Notes on a helical minibinder against a Fis-like protein

The surface in these notes is a mostly helical face, crossed by two short loop stretches. Greasy side chains run through its middle, acidic and basic ones lie along its edges, and a few aromatic rings sit between them. It belongs to a putative Fis-like DNA-binding protein from bacteria, and the sequence below may be only one domain of it. Proteins of the Fis family typically grip DNA through a helix-turn-helix. No experiment stands behind what follows: the structures and the effects on binding were all computed.

Target sequence: MNKFDEVTTLNGFHSPEQTETVTPQETSLRTEVDKALFRYFQHLEDAPVTDLYQMVMSEVEAPLMQAVMRYTGNNQSKASILLGLNRGTLRTKLKQYGML

The binder is a minibinder of three helices, and the starting design was the first baseline.

Starting design: SELERELERILAEMRDPRRREAGREFGEALVAAGERVMARHRAMGVPEEAVESIREFFEALYRHHLRQLRRRVAQQ

In silico complex, binder last:
Amino acid sequence: MNKFDEVTTLNGFHSPEQTETVTPQETSLRTEVDKALFRYFQHLEDAPVTDLYQMVMSEVEAPLMQAVMRYTGNNQSKASILLGLNRGTLRTKLKQYGML
Amino acid sequence: SELERELERILAEMRDPRRREAGREFGEALVAAGERVMARHRAMGVPEEAVESIREFFEALYRHHLRQLRRRVAQQ
Repeated sequence: MNKFDEVTTLNGFHSPEQTETVTPQETSLRTEVDKALFRYFQHLEDAPVTDLYQMVMSEVEAPLMQAVMRYTGNNQSKASILLGLNRGTLRTKLKQYGML
Repeated sequence: SELERELERILAEMRDPRRREAGREFGEALVAAGERVMARHRAMGVPEEAVESIREFFEALYRHHLRQLRRRVAQQ
């Protein structure tokens, strides 16, 4: 998926400051996520949730890694450049997701 | 679901078969990811209204994916 490199929502690269600056649209990903998370914590009460960061982010990161590895023909050097990760970090994440 | 049907409608307009397959795979991965996170929350005893908010979170990611695919189709 060549154009995922240009997608602003999940590419892992970010500008120095991206305060929802000038997009008041309800349809922006950031706005929709903010609404969902506000309701999530509003309804969570005292439920004992742990590892929320890893739980959510790994479920998005794993398919991203899989798609990039398929696109690059399992070429770790090309994948590391496309993802913006150094090769050591890439290998660690690939091991974490069982993709080595 | 209605989002999955919309995905297939958009993909039918894409000319590049590699981009079409990649677009489908990512959409399917988002659905599966949402179901796994929801199941883990249920296993922790999280109230269903909070679990429903997890679905809303992953649907937002899915709608964003659809918007990006529509943009690609418009540029081809």

In the modelled complex, the binder's helices 2 and 3 made the contacts. On helix 2, E25 paired with target R70, R36 paired with target E59, and V37, R40 and M44 lay against target M55. On helix 3, A50 sat among target Y40, H43 and L44, F57 filled a greasy pocket of target V33, L37 and V56, and R63 and R67 both paired with target E32. Each variant below was compared with the baseline of its moment.

The first variant carried A22Y, E56M and F58L. Its predicted affinity was lower, and the baseline stayed. In the baseline, E56 on helix 3 formed a salt bridge with target R39, F58 only grazed target V60, and A22 on helix 2 had no lasting contact. The model could not settle on a placement for the variant, so its new contacts cannot be read. Methionine has no charge to offer R39, which may have contributed.

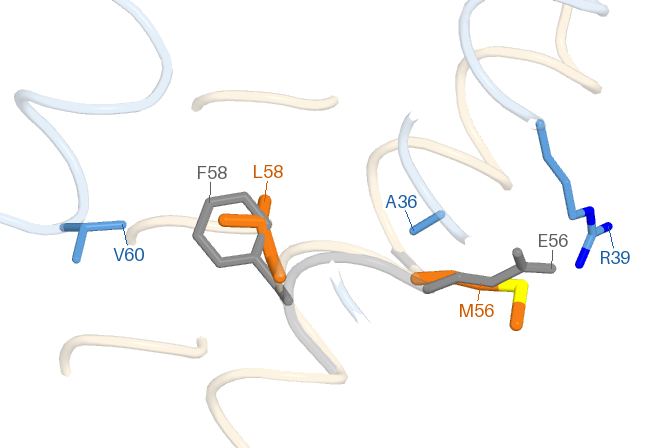
Close-up of E56M and F58L near target A36, R39 and V60, with the old side chains in gray, the new ones in orange and the target's residues in blue. Throughout, dashed lines are the polar contacts of just the one model drawn; the text goes by what most predictions agree on, which may be fewer bonds.

Next came S53D with H64W, both on helix 3. Computed binding went up by a wide margin, and this pair became the new baseline. S53 had rested against target R39 and Y40. D53 stayed there and added hydrogen bonds to the backbone of Y40 and to H43. W64 kept the old histidine's contact with target L29. The salt bridges from E56 to R39 and from R67 to E32 were lost as the pose shifted. An acid plausibly suits this basic, polar corner, but the two replacements were not tested apart.

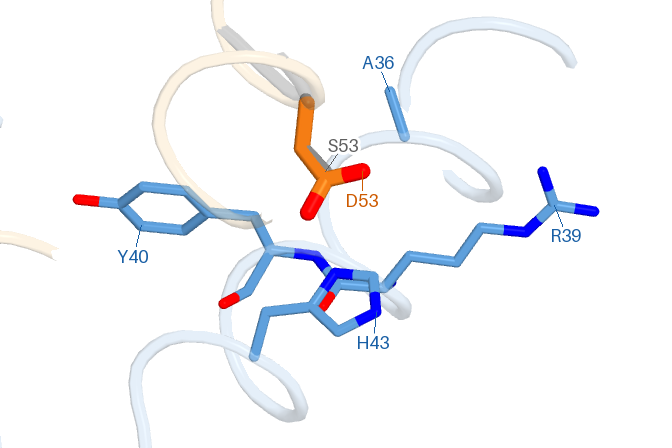
Close-up of S53D beside target A36, R39, Y40 and H43, with the old binder laid onto the new pose.

F58M and A60S were then placed on that baseline. Predicted affinity was lower, and neither was kept. M58 grazed target V56 and V60 just as F58 had, and S60 still sat on target E32. E56 and R67 regained their salt bridges, while D53 lost its hydrogen bond to the backbone of Y40. That loss may have mattered, but the contacts do not clearly explain the result.

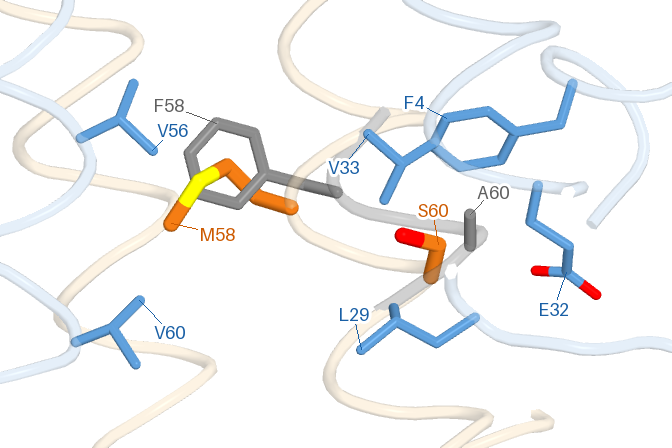
Close-up of A60S and F58M near target F4, L29, E32, V33, V56 and V60.

The following variant joined V31G on helix 2 to V46L in the loop between helices 2 and 3. Computed binding went down, so the baseline was unchanged. Residue 31 touched nothing on the target before or after. V46 had lain on target L44, whereas L46 moved to target A47 and V49, and A50 lost its contact with H43. Glycine tends to loosen a helix, which is one possible reason.

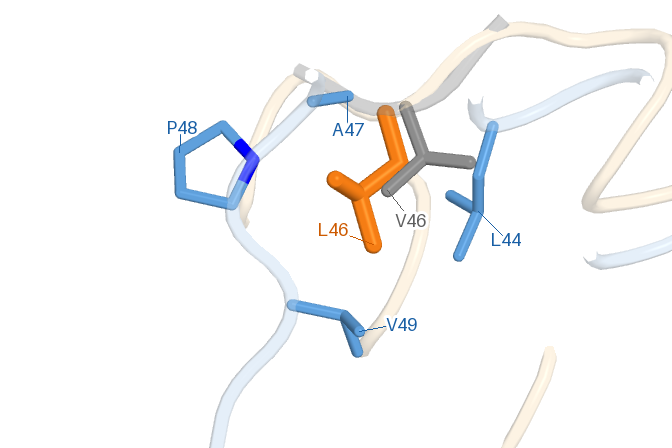
Close-up of V46L near target L44, A47, P48 and V49.

I54M and L61Q, both on helix 3, came next. The model gave lower predicted affinity, and the baseline held. M54 stayed on target Y40 as I54 had. Q61 still met target L29 and also reached V60, and R67 regained its salt bridge with E32. A polar glutamine is probably a poor match for two greasy neighbors.

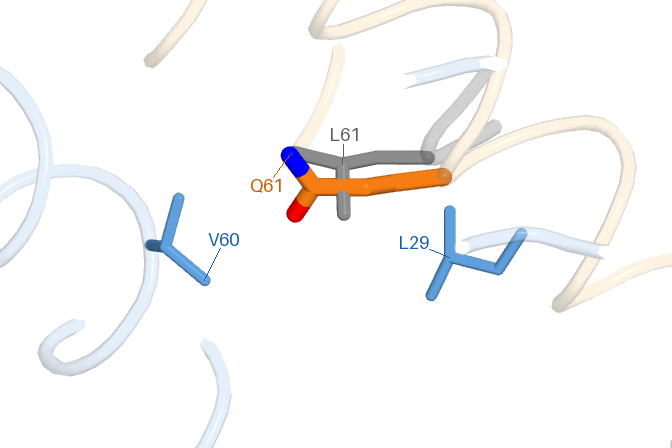
Close-up of L61Q beside target L29 and V60.

In another variant, R36H on helix 2 was combined with D53W on helix 3. Computed binding went down sharply, and both were dropped. R36 had paired with target E59, and H36 kept the contact but lost the salt bridge. W53 lay over target A36, R39 and Y40, without the aspartate's hydrogen bonds to Y40 and H43. The likely cost was lost polar pairing, though the drop cannot be assigned to one position.

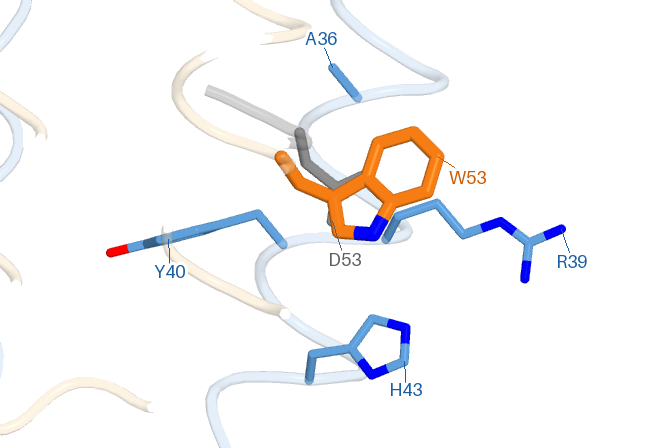
Close-up of D53W near target A36, R39, Y40 and H43.

E2Y on helix 1 and E56Y on helix 3 followed. Predicted affinity was about the same, and the baseline was not replaced. Residue 2 met nothing on the target in either form. E56, which in this baseline only brushed target A36 and R39, gave way to a tyrosine resting on target E32 and A36. The ring's added contact may have made up for the lost acid near R39.

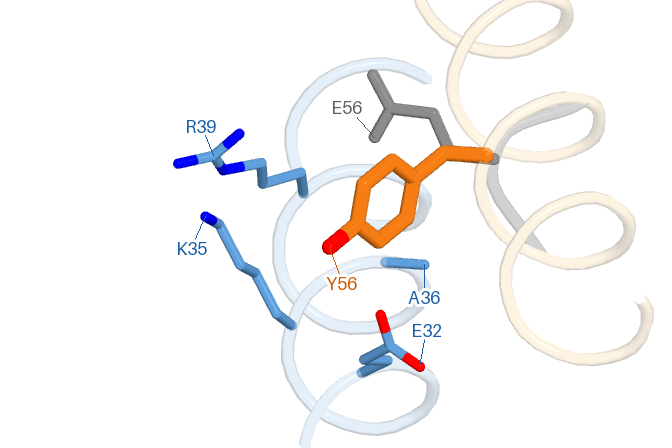
Close-up of E56Y near target E32, K35, A36 and R39.

V31L on helix 2 was then paired with A50Y on helix 3. Computed binding fell a long way, and the baseline stayed put. V31 had no target contact, but A50 nestled against target Y40, H43 and L44. The model found no settled placement for this variant. Tyrosine is far larger than alanine, so crowding at position 50 is a reasonable suspicion.

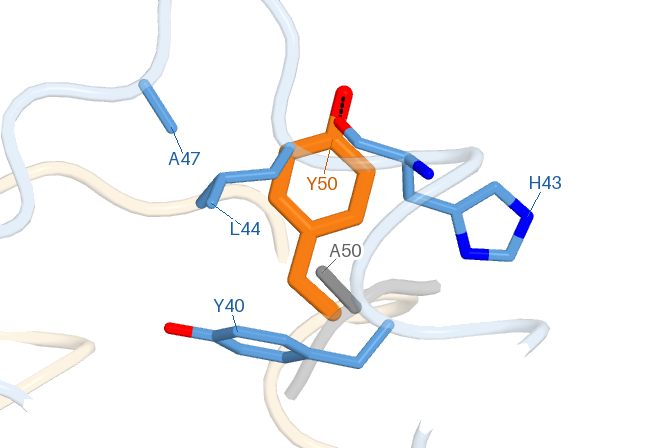
Close-up of A50Y among target Y40, H43, L44 and A47.

Three helix 2 replacements came together next: R19A, E21D and R40E. Predicted affinity barely moved, and the baseline was retained. A19 gave up the arginine's hydrogen bond to target Y71, and D21, like E21, touched nothing. E40 still lay on target M55 but now sat close to E59, which carries the same charge. D53 and E56 both gained salt bridges with target R39, which may have offset that repulsion.

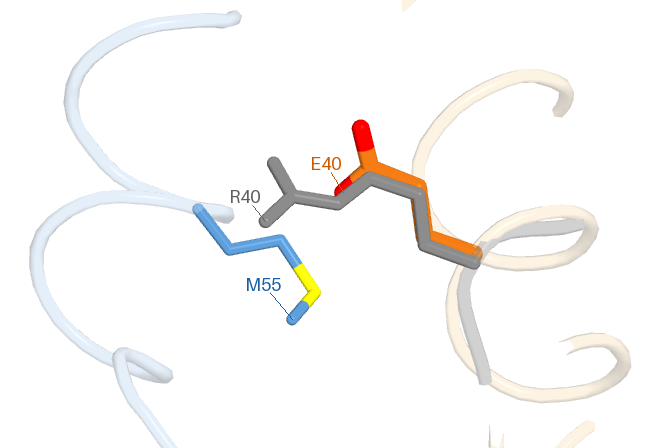
Close-up of R40E beside target M55.

The next variant combined E25K on helix 2 with A60W on helix 3. Its predicted affinity was lower, and neither was carried forward. E25 had paired with target R70, and K25 made no steady contact. W60 spread over target T27, S28, L29 and E32, but elsewhere F26 and A29 came away from target P63, and R36 from E59. Lysine shares arginine's positive charge, so repulsion at R70 is one plausible cause.

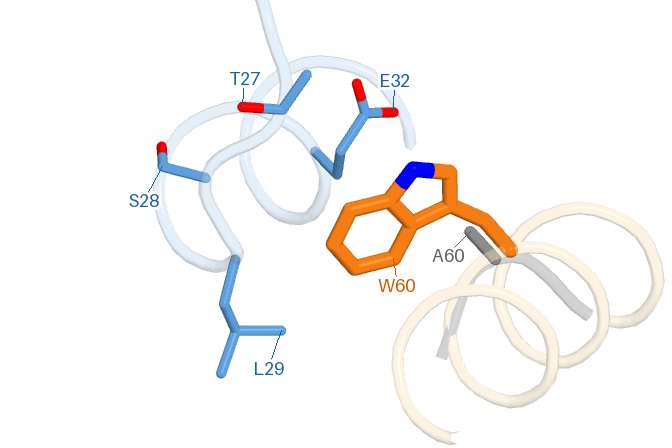
Close-up of A60W near target T27, S28, L29 and E32, with the old binder laid onto the new pose.

R19L and W64S were tried together. Computed binding went down, leaving the baseline as it was. L19 lay against target Y71, where R19 had made a hydrogen bond. S64 still touched target L29, as W64 had. Serine is small and polar, so it probably covered that leucine less well.

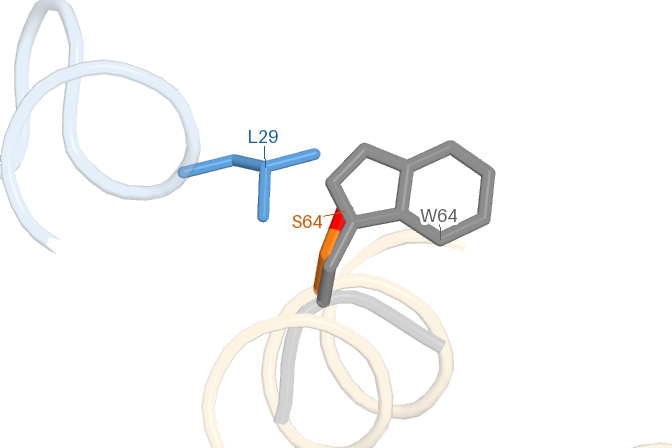
Close-up of W64S beside target L29.

I54M returned, this time with L61I. Predicted affinity was higher, and the pair became the new baseline. M54 kept to target Y40 and I61 to target L29, while E56 regained its salt bridge with R39, and R67 its own with E32. Set beside the earlier variant with I54M and L61Q, this one differed only at position 61, so the model preferred isoleucine to glutamine there. The likely reason is that a greasy side chain suits L29. Whether I61 improves on L61 was not isolated.

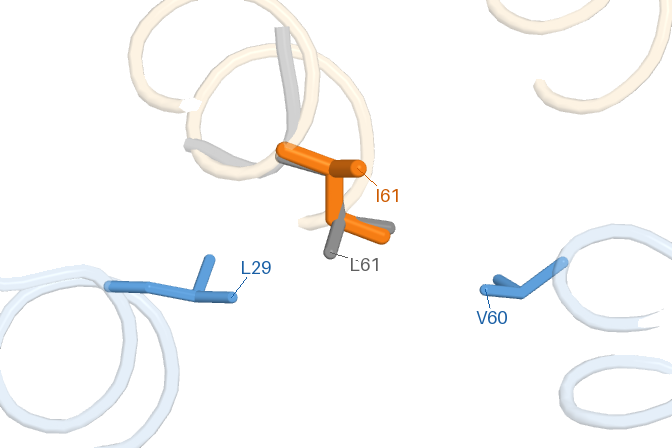
Close-up of L61I beside target L29 and V60.

F57Y and A60Q, both on helix 3, were then added. Computed binding dropped heavily, and the baseline stood. Y57 still filled the pocket of target V33, L37 and V56, and Q60 still lay on target E32, but R63 and R67 both lost their salt bridges with E32. Losing that charge pairing may account for much of the fall.

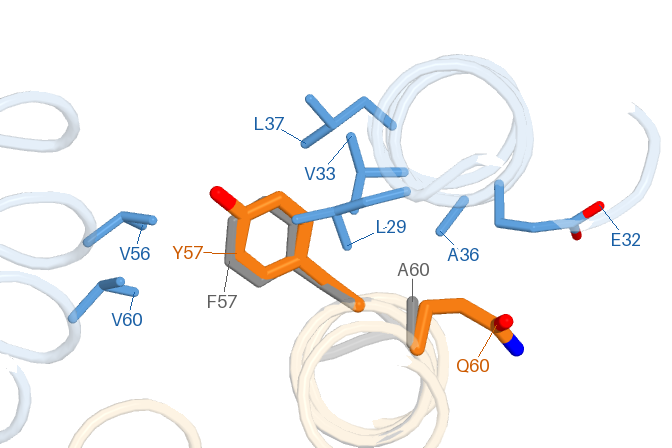
Close-up of F57Y and A60Q near target L29, E32, V33, A36, L37, V56 and V60.

R19A and E21D reappeared on helix 2, now with E25A. Predicted affinity was higher, and all three entered the baseline. In the previous baseline, R19 and E21 had no steady contact and E25 paired with target R70. Now D21 took over the salt bridge with R70, A25 lay against R70, and A19 met target Y71. A22 also reached target A67 and Y71, and F26 reached L64. Small side chains may have let the helix sit closer, but the three effects cannot be separated.

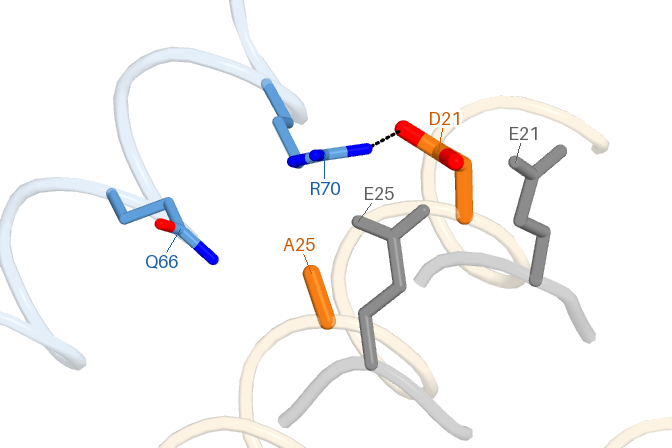
Close-up of E25A and E21D near target Q66 and R70.

Another variant carried A33F and H41F on helix 2 and E49Q on helix 3. Computed binding went down by a large amount, and the baseline was kept. A33 had lain on target E59, H41 had made a hydrogen bond to target Y40 and leaned on M55, and E49 had rested on target H43. The model offered no settled placement for the variant. Phenylalanine cannot make the histidine's hydrogen bond, a likely part of the loss.

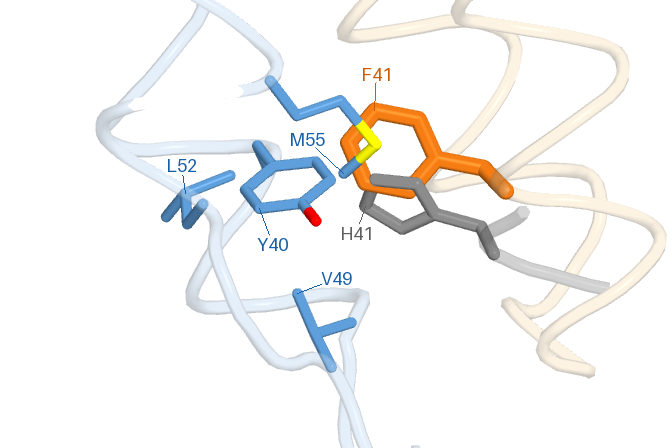
Close-up of H41F near target Y40, V49, L52 and M55.

V46I in the loop and R67H on helix 3 were tried as a pair. Predicted affinity was much lower, so the baseline did not change. I46 kept target L44 and added A47 and V49. H67 moved to target E26, giving up the arginine's hydrogen bond to the backbone of T27 and its salt bridge with E32, and R63 lost its own salt bridge with E32. Histidine is mostly uncharged at neutral pH, so it is probably a weaker partner for E32.

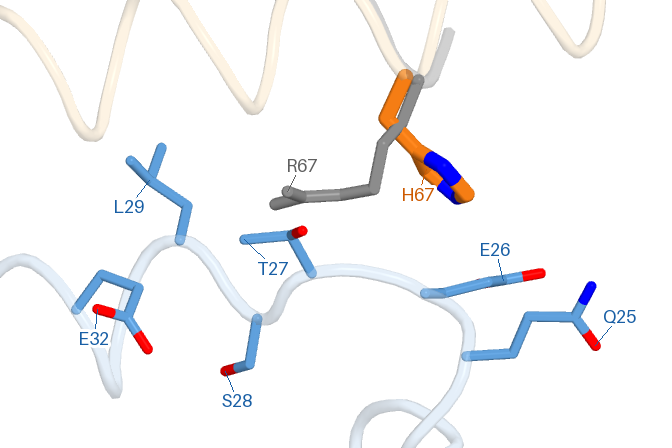
Close-up of R67H near target Q25, E26, T27, S28, L29 and E32.

The best design was therefore the baseline holding S53D, H64W, I54M, L61I, R19A, E21D and E25A. Its predicted affinity was far higher than that of the starting design.

Best design: SELERELERILAEMRDPRARDAGRAFGEALVAAGERVMARHRAMGVPEEAVEDMREFFEAIYRWHLRQLRRRVAQQ

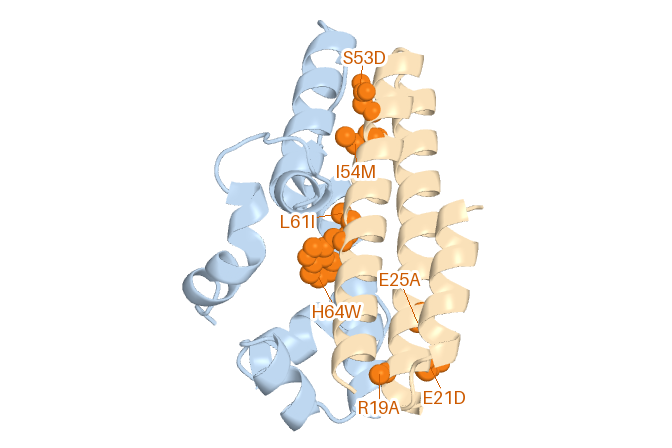
The whole final complex, with the target in pale blue, the binder in pale orange and the side chains that differ from the start as orange spheres.

What does this target want from a binder? The predictions favor an acid at position 53, facing target R39, Y40 and H43, though D53 arrived together with W64 and the loss with W53 came alongside R36H. They favor arginine at 67, and probably at 63 and 36, to answer the acids E32 and E59. Near target L29, position 61 should be greasy rather than polar, and a broad aromatic at 64 looks helpful, though less certainly. F57 is best left in its greasy pocket. At the R70 end, an acid at 21 with small residues at 19 and 25 did well as a set, while a lysine at 25 is a risk. Alanine looks the safer choice at 50 and 60, since every larger side chain tried there came in a variant that lost predicted affinity. Positions 40 and 56 seem more tolerant, as R40E and E56Y each appeared in a variant that changed little. Above all, be wary of giving up a charge pair for bulk, because added contact often failed to raise computed binding.